The target is a lipocalin-like domain-containing protein from Prolixibacteraceae, and the sequence modelled here may be only one domain of it. Lipocalins are typically small β-barrels that carry greasy molecules.

Target sequence: MKKLLVFIFMIALLPMTGNSAELTSEKQLVGEWNFNVPSAPYGYEKGTLTIAEKEKKLTGEVKFADGYKIQLKDVSFADGVFKCGLYVDYEYVNLKAKIQDQKMTGTVTSSEGSMELSATRVKAKE

The binder is a nanobody, numbered sequentially along its chain rather than by an antibody scheme.

Starting binder sequence: DVQLQESGGGLVQAGGSLRLSCAASGSILSFSIVGWWRQAPGKEREFVARIVGQVATYLADSVKGRFTISIDSAENTLALQMNRLKPEDTAVYYCFAYRGRNYWGQGTQVTVSS

Predicted starting complex, target first:
């Protein structure tokens, strides 16, 4: 009984107010990014990654250099870490990246292994 | 040690046909992507056709209805059938394969005269 009460209080006392990630961290992610994946198949190495917030949900798309567009799935951002999935052709790949300043660094993971990803924020036009 | 070798290029009149072939030193089925790209002088290399996972076929809009890509697993080759050729199809055509990295053939010249 004491263990259950402590567990309930610990859950209730988890820092709801100390978690600034939702309010400020979404601004770190939302926008347009130029990405580079040097080890990707030719034609998939570069493009733009666009992240938006709609109705408090993160959404996004990847556009490759030839104009091929893919919608992101399961977009999340917490503690400076961006995660999502997407189907590239028939293959589902997972993206995990850390955002610091105006740069994103991370990995794209497929059935053939992990590839390095980097991205830089595109300056928005006013 | 992956080697890709194209054949079947040449000079052809507009409206004609050519069949390109690409031989691989290893099994063609071992690659997750195989395909064809082309490059005209002064232009970037552009996508023509690919097969993904040995089943999914993609063609550039500019060649749909005219070009066909196929794998002949018995001959261990990748083929590109090019019909109704136009002067705009003039380029060096490269065989392409992917297995953790990109592999390219040497290229074969296709020249389409009016």
């Amino acid at each position: 009984m004491k263990k259950l009460l402590v567990f309930i209080f610990m859950i209730a006392l988890l820092p709801m107010t100390g978690n600034s990630a939702e309010l400020t961290s979404e601004k770190q992610l939302v926008g347009e990014w130029n990405f580079n994946v040097p080890s990707a198949p030719y034609g998939y190495e570069k493009g733009t990654l666009t992240i938006a917030e709609k109705e408090k949900k993160l959404t996004g798309e990847v556009k490759f250099a030839d104009g091929y567009k893919i919608q992101l799935k399961d977009v999340s951002f917490a503690d400076g870490v961006f995660k999502c999935g997407l189907y590239v052709d028939y293959e589902y790949v997972n993206l995990k990246a850390k955002i610091q300043d105006q740069k994103m660094t991370g990995t794209v993971t497929s059935s053939e292994g992990s590839m390095e990803l980097s991205a830089t924020r595109v300056k928005a036009k006013e | 040690d992956v080697q890709l070798q194209e054949s079947g290029g040449g000079l052809v009149q507009a409206g004609g046909s050519l069949r390109l072939s690409c031989a691989a030193s290893g099994s063609i089925l071992s690659f997750s992507i195989v395909g064809w790209w082309r490059q005209a002088p002064g232009k970037e290399r552009e996508f023509v056709a690919r097969i993904v996972g040995q089943v999914a076929t993609y063609l550039a809009d500019s060649v749909k209805g005219r070009f066909t890509i196929s794998i002949d697993s018995a001959e261990n080759t990748l083929a590109l059938q090019m019909n109704r050729l136009k002067p705009e199809d003039t380029a060096v055509y490269y065989c392409f394969a992917y297995r953790g990295r990109n592999y390219w053939g040497q290229g074969t010249q296709v020249t389409v005269s009016s």

The site on the target combines a loop stretch, S39, A40, P41, Y42, Y44 and E45, with the loop residues D89, Y90 and E112 and the strand residues E91, G113, S114 and M115. It is rich in acidic and aromatic side chains. In the starting model, the binder's R50 in CDR2 paired with target D89 and hydrogen-bonded to Y44. From CDR3, Y98 reached S39, A40 and P41, while F96 and N102 met Y42. Every structure here is a model, and every statement about binding is a prediction computed from such models, not a measurement.

The first step combined G100Y and N102M, both in CDR3. The pair is predicted to bind much more weakly, so the parent sequence stayed as it was. In the parent, the N102 side chain hydrogen-bonded to the backbone of target Y42 and lay against its ring, while G100 made only marginal contact with S39 and E112. The variant gave no reliable placement. Methionine cannot replace asparagine's polar hydrogen bond, which may be part of the reason, though the mutations were not separated.

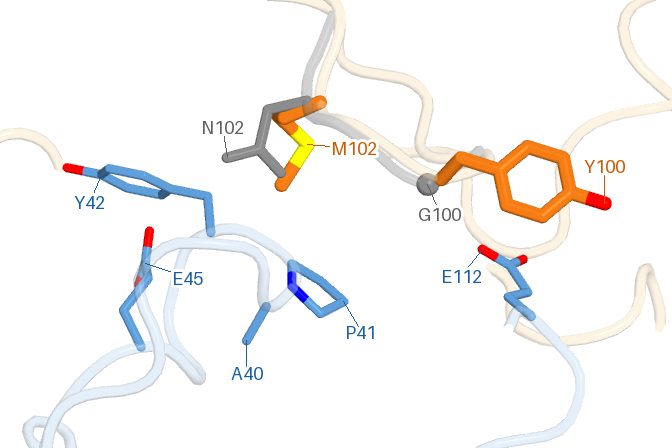
Binder mutations G100Y and N102M, laid onto the earlier design's pose, near target A40, P41, Y42, E45 and E112; old side chains are gray, new ones orange and target residues blue. The close-ups each come from a single predicted structure, whose polar contacts are dashed; some don't hold up in repeat predictions, and the text doesn't count them.

The next step paired Y58F in CDR2 with Y98W in CDR3. The modelled interaction got stronger, and the double mutant became the parent sequence. F58 kept its predecessor's contact with target D89 and added Y90. W98 gave up tyrosine's hydrogen bond to the S39 backbone but still covered A40 and P41. The larger aromatic surface of tryptophan may have helped, but the gain belongs to the pair.

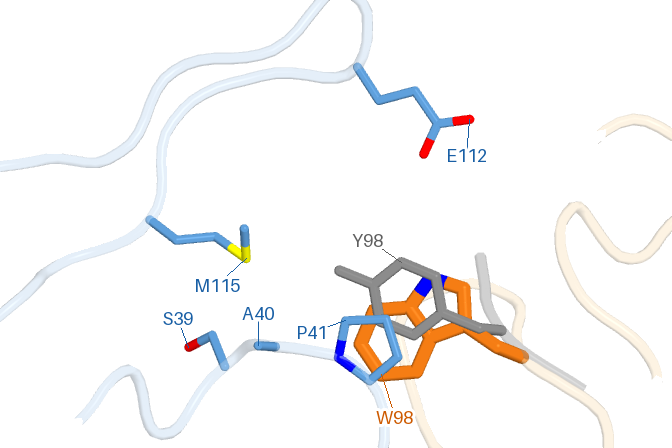
Binder mutation Y98W near target S39, A40, P41, E112 and M115.

G53K, in CDR2, was tried alone and is predicted to be harmless, with no real change in binding; the parent sequence was kept. G53 had no lasting contact with the target, whereas K53 formed a salt bridge with E91. Elsewhere, W98 lost its contact with A40, which may have offset the new charge pairing.

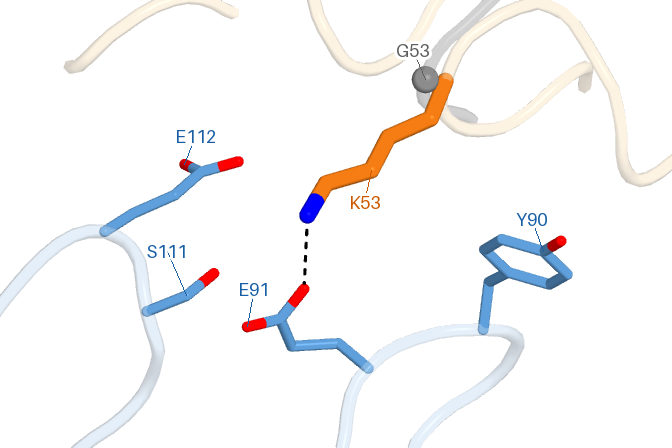
Binder mutation G53K near target Y90, E91, S111 and E112.

R50N and F58L, both in CDR2, came together and are predicted to be harmful, so neither was kept. R50 had held D89 through a salt bridge and Y44 through a hydrogen bond; N50 held neither. L58 still covered D89 and Y90. The binder also shifted, and W98 gained contacts with S39 and E112. Loss of the positive charge opposite D89 is a plausible cause, but the pair leaves it unproven.

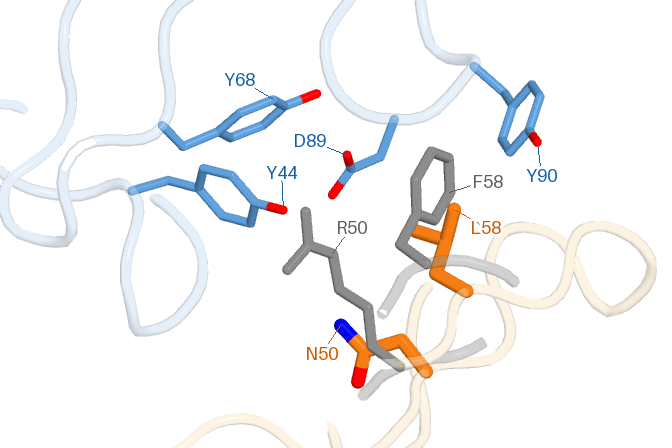
Binder mutations R50N and F58L near target Y44, Y68, D89 and Y90.

S32G in CDR1 and F58R in CDR2 formed the following step. Binding is predicted to be essentially unchanged, and the parent sequence carried on. S32 had made only slight contact with E112, and G32 made none that lasted. R58 left D89 and Y90 for a salt bridge with D66 and contact with Y68. Charge pairing may have compensated for the lost aromatic contact.

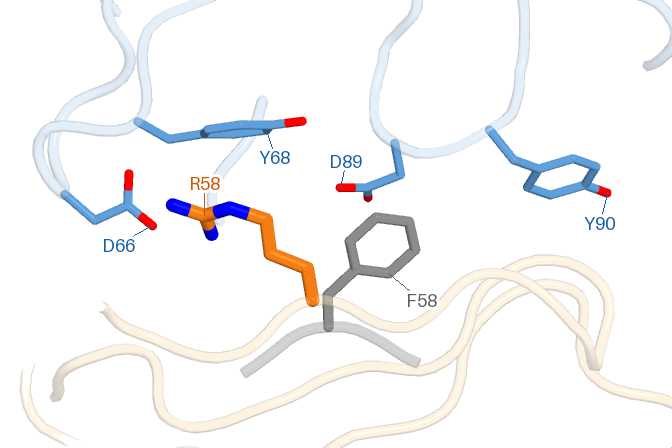
Binder mutation F58R near target D66, Y68, D89 and Y90.

Another step joined S32R in CDR1 to R50K in CDR2. The combination is predicted to be harmless, neither gaining nor losing appreciably, and was not carried forward. R32 formed a salt bridge with target E91 and lay against E112. K50 reproduced arginine's salt bridge with D89 and hydrogen bond to Y44, as its shared positive charge would allow. The added contacts at position 32 brought no predicted benefit, and the contacts do not explain why.

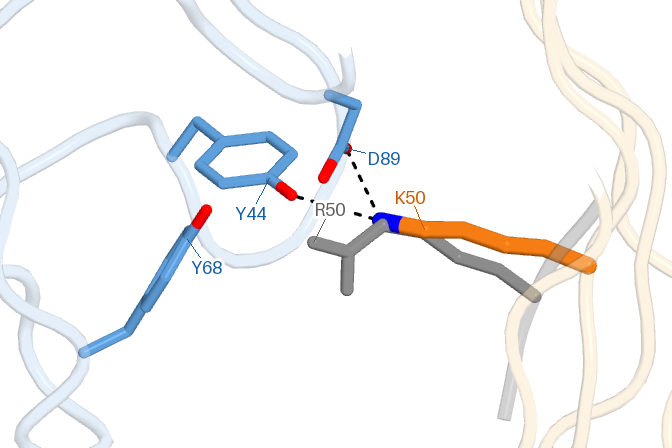
Binder mutation R50K near target Y44, Y68 and D89.

G100F, in CDR3, was then tested alone, and the modelled interaction stayed about as strong as before. The parent sequence was retained. Where G100 had no lasting contact, F100 covered E112, G113 and M115, and W98 regained its hydrogen bond to the S39 backbone. Phenylalanine offers a nonpolar surface that suits M115, yet the extra contact did not translate into a predicted gain.

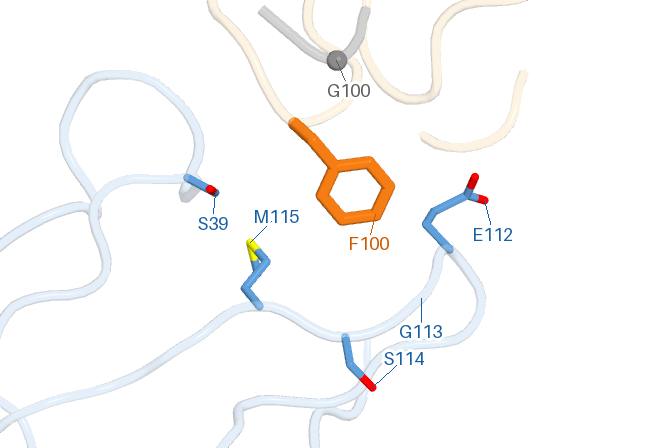
Binder mutation G100F near target S39, E112, G113, S114 and M115.

R50K and G53K, both in CDR2, were combined next. The double mutant is predicted to bind more tightly and became the new parent sequence. K50 again kept the salt bridge with D89 and the hydrogen bond to Y44. K53 now lay against Y90 and hydrogen-bonded to S111, rather than pairing with E91 as it had alone. Positive charge suits this acidic surface, but the benefit can be assigned only to the combination.

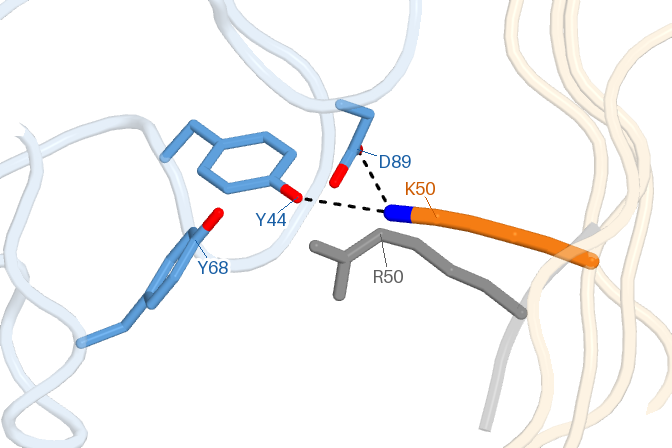
Binder mutation R50K near target Y44, Y68 and D89.

N102G, a single CDR3 mutation, is predicted to bind much more weakly, and the parent sequence stood. N102 had hydrogen-bonded to the Y42 backbone and to E45 while resting against Y42. Glycine has no side chain to do any of this, and the model no longer placed the binder reliably. With nothing else altered, the predicted loss traces to this position.

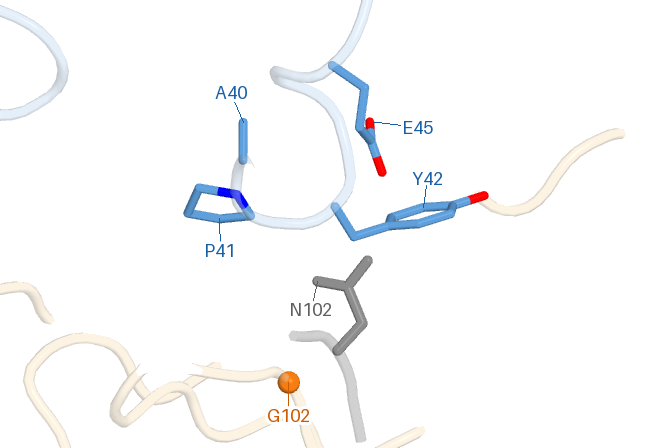
Binder mutation N102G near target A40, P41, Y42 and E45.

I33V in CDR1 was joined with G100Y in CDR3. The pair is predicted to be harmless, leaving binding about level, and was set aside. V33, smaller than isoleucine, only grazed P41, which I33 had covered. Y100 hydrogen-bonded to the backbone of E112 and G113 and lay against E112 and M115. The new tyrosine contacts may have balanced the thinner contact at P41.

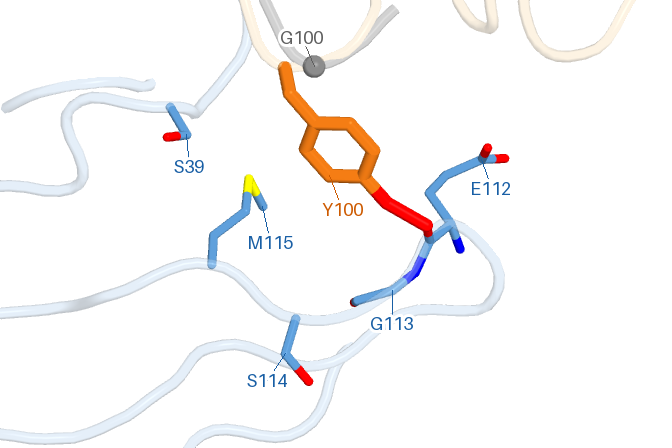
Binder mutation G100Y near target S39, E112, G113, S114 and M115.

S32D in CDR1 and F96I in CDR3 were made together, and the modelled interaction got weaker; the parent sequence remained. D32 still touched E112 but set one negative charge beside another. I96 kept its contact with Y42, though without an aromatic ring. Repulsion at E112 is a likely contributor, but the F96I change cannot be excluded.

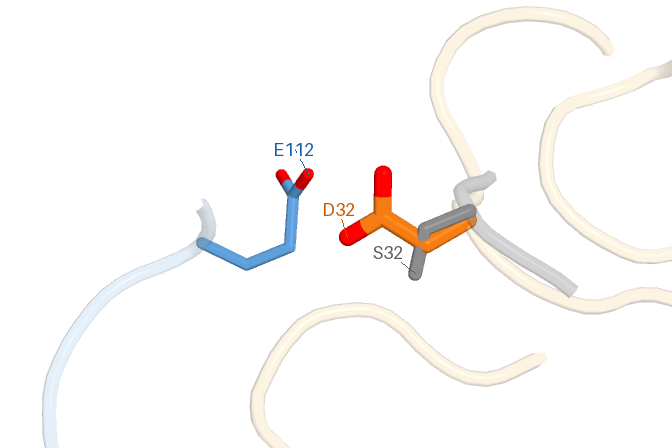
Binder mutation S32D near target E112.

W98K, alone in CDR3, is predicted to be severely harmful and was not kept. W98 had covered A40 and P41 and hydrogen-bonded to the S39 backbone. With lysine there, the model found no dependable placement. Lysine lacks tryptophan's broad aromatic surface, a reasonable explanation for the predicted loss at this spot.

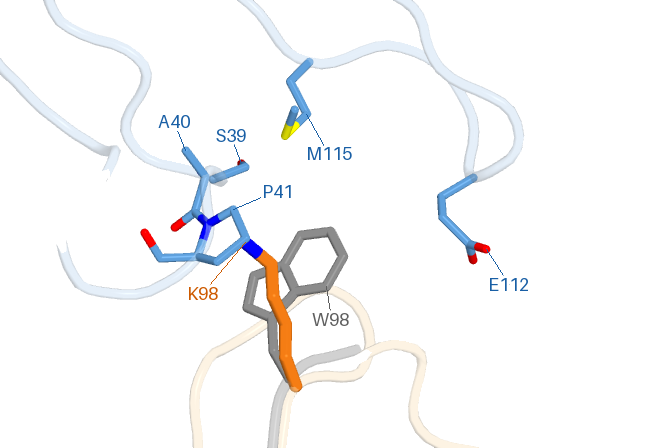
Binder mutation W98K, laid onto the earlier design's pose, near target S39, A40, P41, E112 and M115.

V55L in CDR2 and W98V in CDR3 came as a pair, and the result is predicted to bind much more weakly. The parent sequence was unchanged. V55 had rested against Y90 and W98 against A40 and P41, but the variant's placement was too uncertain to read contacts from. Valine is nonpolar yet far smaller than tryptophan, so it probably left much of this surface uncovered; the role of V55L is unresolved.

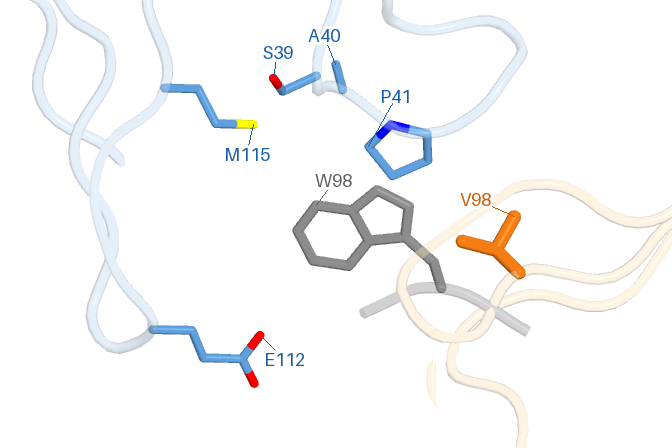
Binder mutation W98V near target S39, A40, P41, E112 and M115.

K53R and F58S, both in CDR2, are together predicted to be harmful, and the parent sequence was kept. R53 formed salt bridges with E91 and E112 and held on to S111, but lost K53's contact with Y90. S58 scarcely reached Y90, where F58 had covered both it and D89, and V55 also left Y90. Serine's small, polar side chain is a likely weakness here, although the two changes were not tested apart.

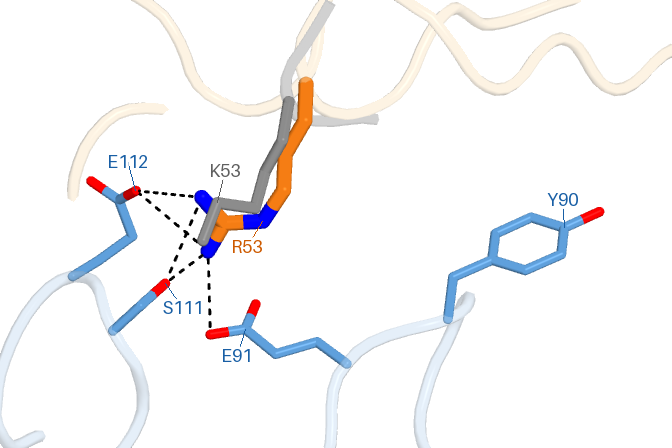
Binder mutation K53R near target Y90, E91, S111 and E112.

A56W in CDR2 was combined with N102E in CDR3. The modelled interaction became much weaker, so the parent sequence carried on. W56 still touched Y90, as A56 had. E102 kept the hydrogen bond to the Y42 backbone but lost the contact with that ring, and its negative charge sat close to E45. That repulsion may explain part of the loss, with A56W as a possible accomplice.

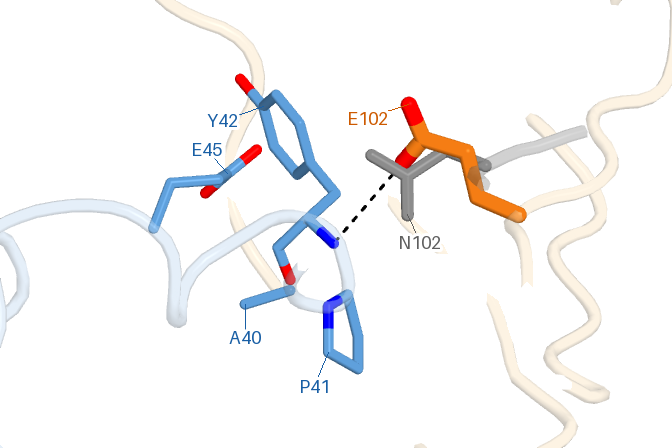
Binder mutation N102E near target A40, P41, Y42 and E45.

G100F returned, this time alongside K50 and K53. It is predicted to be helpful in this setting, and it entered the parent sequence. F100 again covered E112, G113 and M115, and neighbouring R99 gained a salt bridge with E112, while V55 and A56 lost contact with Y90. The same mutation had been neutral earlier, so its value seems to depend on its surroundings; the added nonpolar and charged contacts may account for the gain.

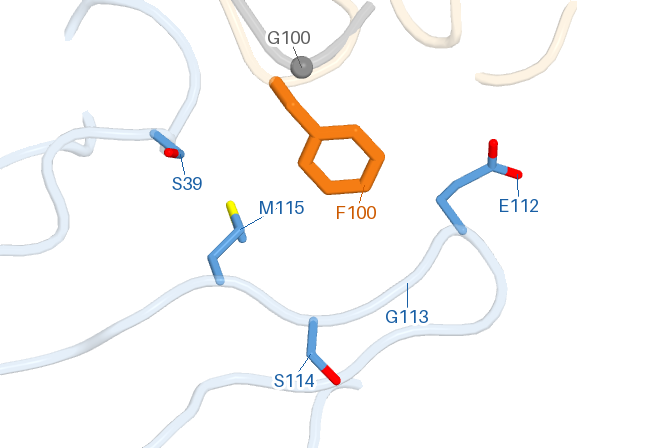
Binder mutation G100F near target S39, E112, G113, S114 and M115.

F96L and N102G, both in CDR3, made up another step, predicted to bind much more weakly and therefore discarded. The parent's F96 lay against Y42, and N102 contacted Y42 and E45. No trustworthy placement emerged for the variant. Losing the asparagine side chain probably matters, since N102G alone had a similar predicted effect; what F96L added is unclear.

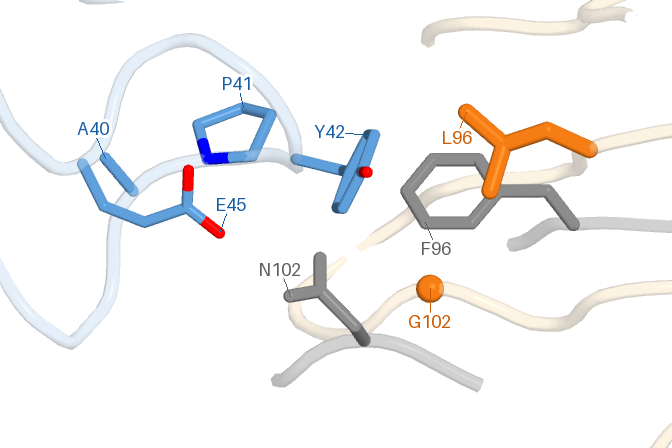
Binder mutations F96L and N102G near target A40, P41, Y42 and E45.

F58L in CDR2 and N102K in CDR3 were paired, and this variant too is predicted to bind much more weakly; the parent sequence held. L58 kept its contact with D89 and Y90. K102 formed a salt bridge with E45, hydrogen-bonded to the backbone of P38 and A40, and touched P41 and Y42, but lost asparagine's hydrogen bond to the Y42 backbone. These largely favorable contacts do not explain so large a predicted loss.

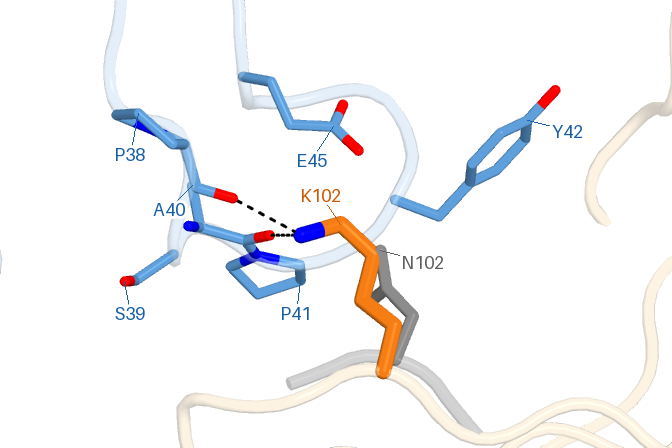
Binder mutation N102K near target P38, S39, A40, P41, Y42 and E45.

Q54N and F58I, both in CDR2, were introduced together. The pair is predicted to bind more tightly and replaced the parent sequence. Neither Q54 nor N54 had a lasting contact with the target. I58 stayed against D89 and Y90, and V55 and A56 regained Y90, although K53 lost its hydrogen bond to S111. Isoleucine's nonpolar bulk suits the Y90 surface, but the gain cannot be divided between the mutations.

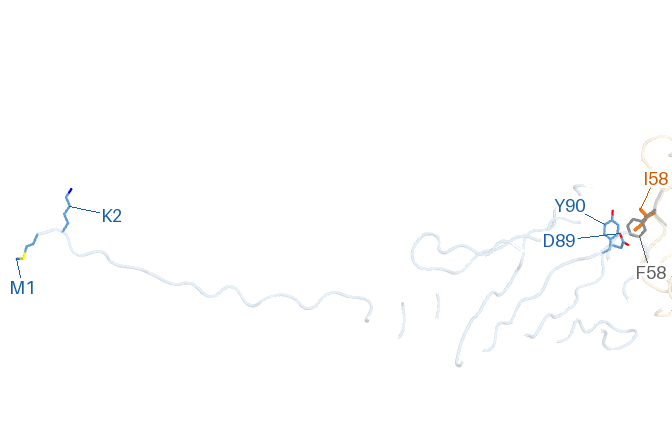
Binder mutation F58I near target M1, K2, D89 and Y90.

That last variant is the best design of the run, predicted to bind much more tightly than the starting nanobody. It carries R50K, G53K, Q54N, Y58I, Y98W and G100F.

Final binder sequence: DVQLQESGGGLVQAGGSLRLSCAASGSILSFSIVGWWRQAPGKEREFVAKIVKNVATILADSVKGRFTISIDSAENTLALQMNRLKPEDTAVYYCFAWRFRNYWGQGTQVTVSS

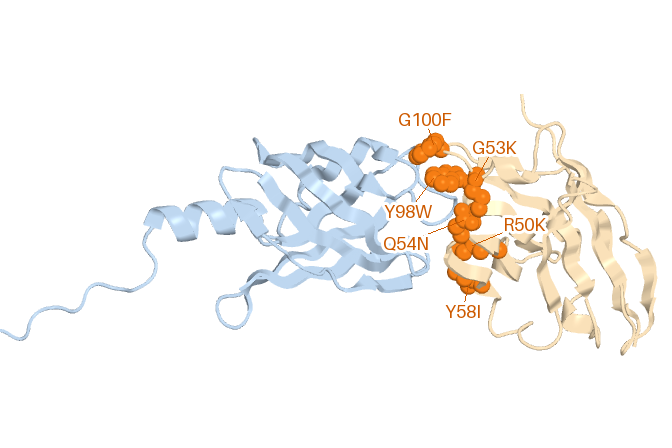
The whole final complex, with the target pale blue, the binder pale orange and the side chains that differ from the start shown as orange spheres.

For this target, the predictions favor a binder anchored through CDR3. Position 102 wants asparagine, which meets Y42 and E45: glycine alone was predicted to be very damaging, and methionine, glutamate and lysine fared just as badly in combinations. Position 98 favors a large aromatic side chain over S39, A40 and P41. Tryptophan served well, lysine alone did not, and valine failed alongside another change. Position 96 is best left as phenylalanine against Y42, though its replacements were never tested alone.

At position 100, an aromatic residue can cover E112, G113 and M115, but phenylalanine was predicted to help only in the later background. In CDR2, position 50 should stay positively charged to hold D89 and Y44; arginine and lysine both do so. Lysine at 53 is tolerated, with its benefit seen only beside R50K. Position 58 favors nonpolar bulk against D89 and Y90, with isoleucine in the best design; serine there looks doubtful, while arginine was tolerated by reaching other residues.

Above all, avoid bringing negative charge near E112 or E45, and do not judge a mutation by its new contacts alone: at positions 32, 100 and 102, added contacts did not always bring a predicted gain.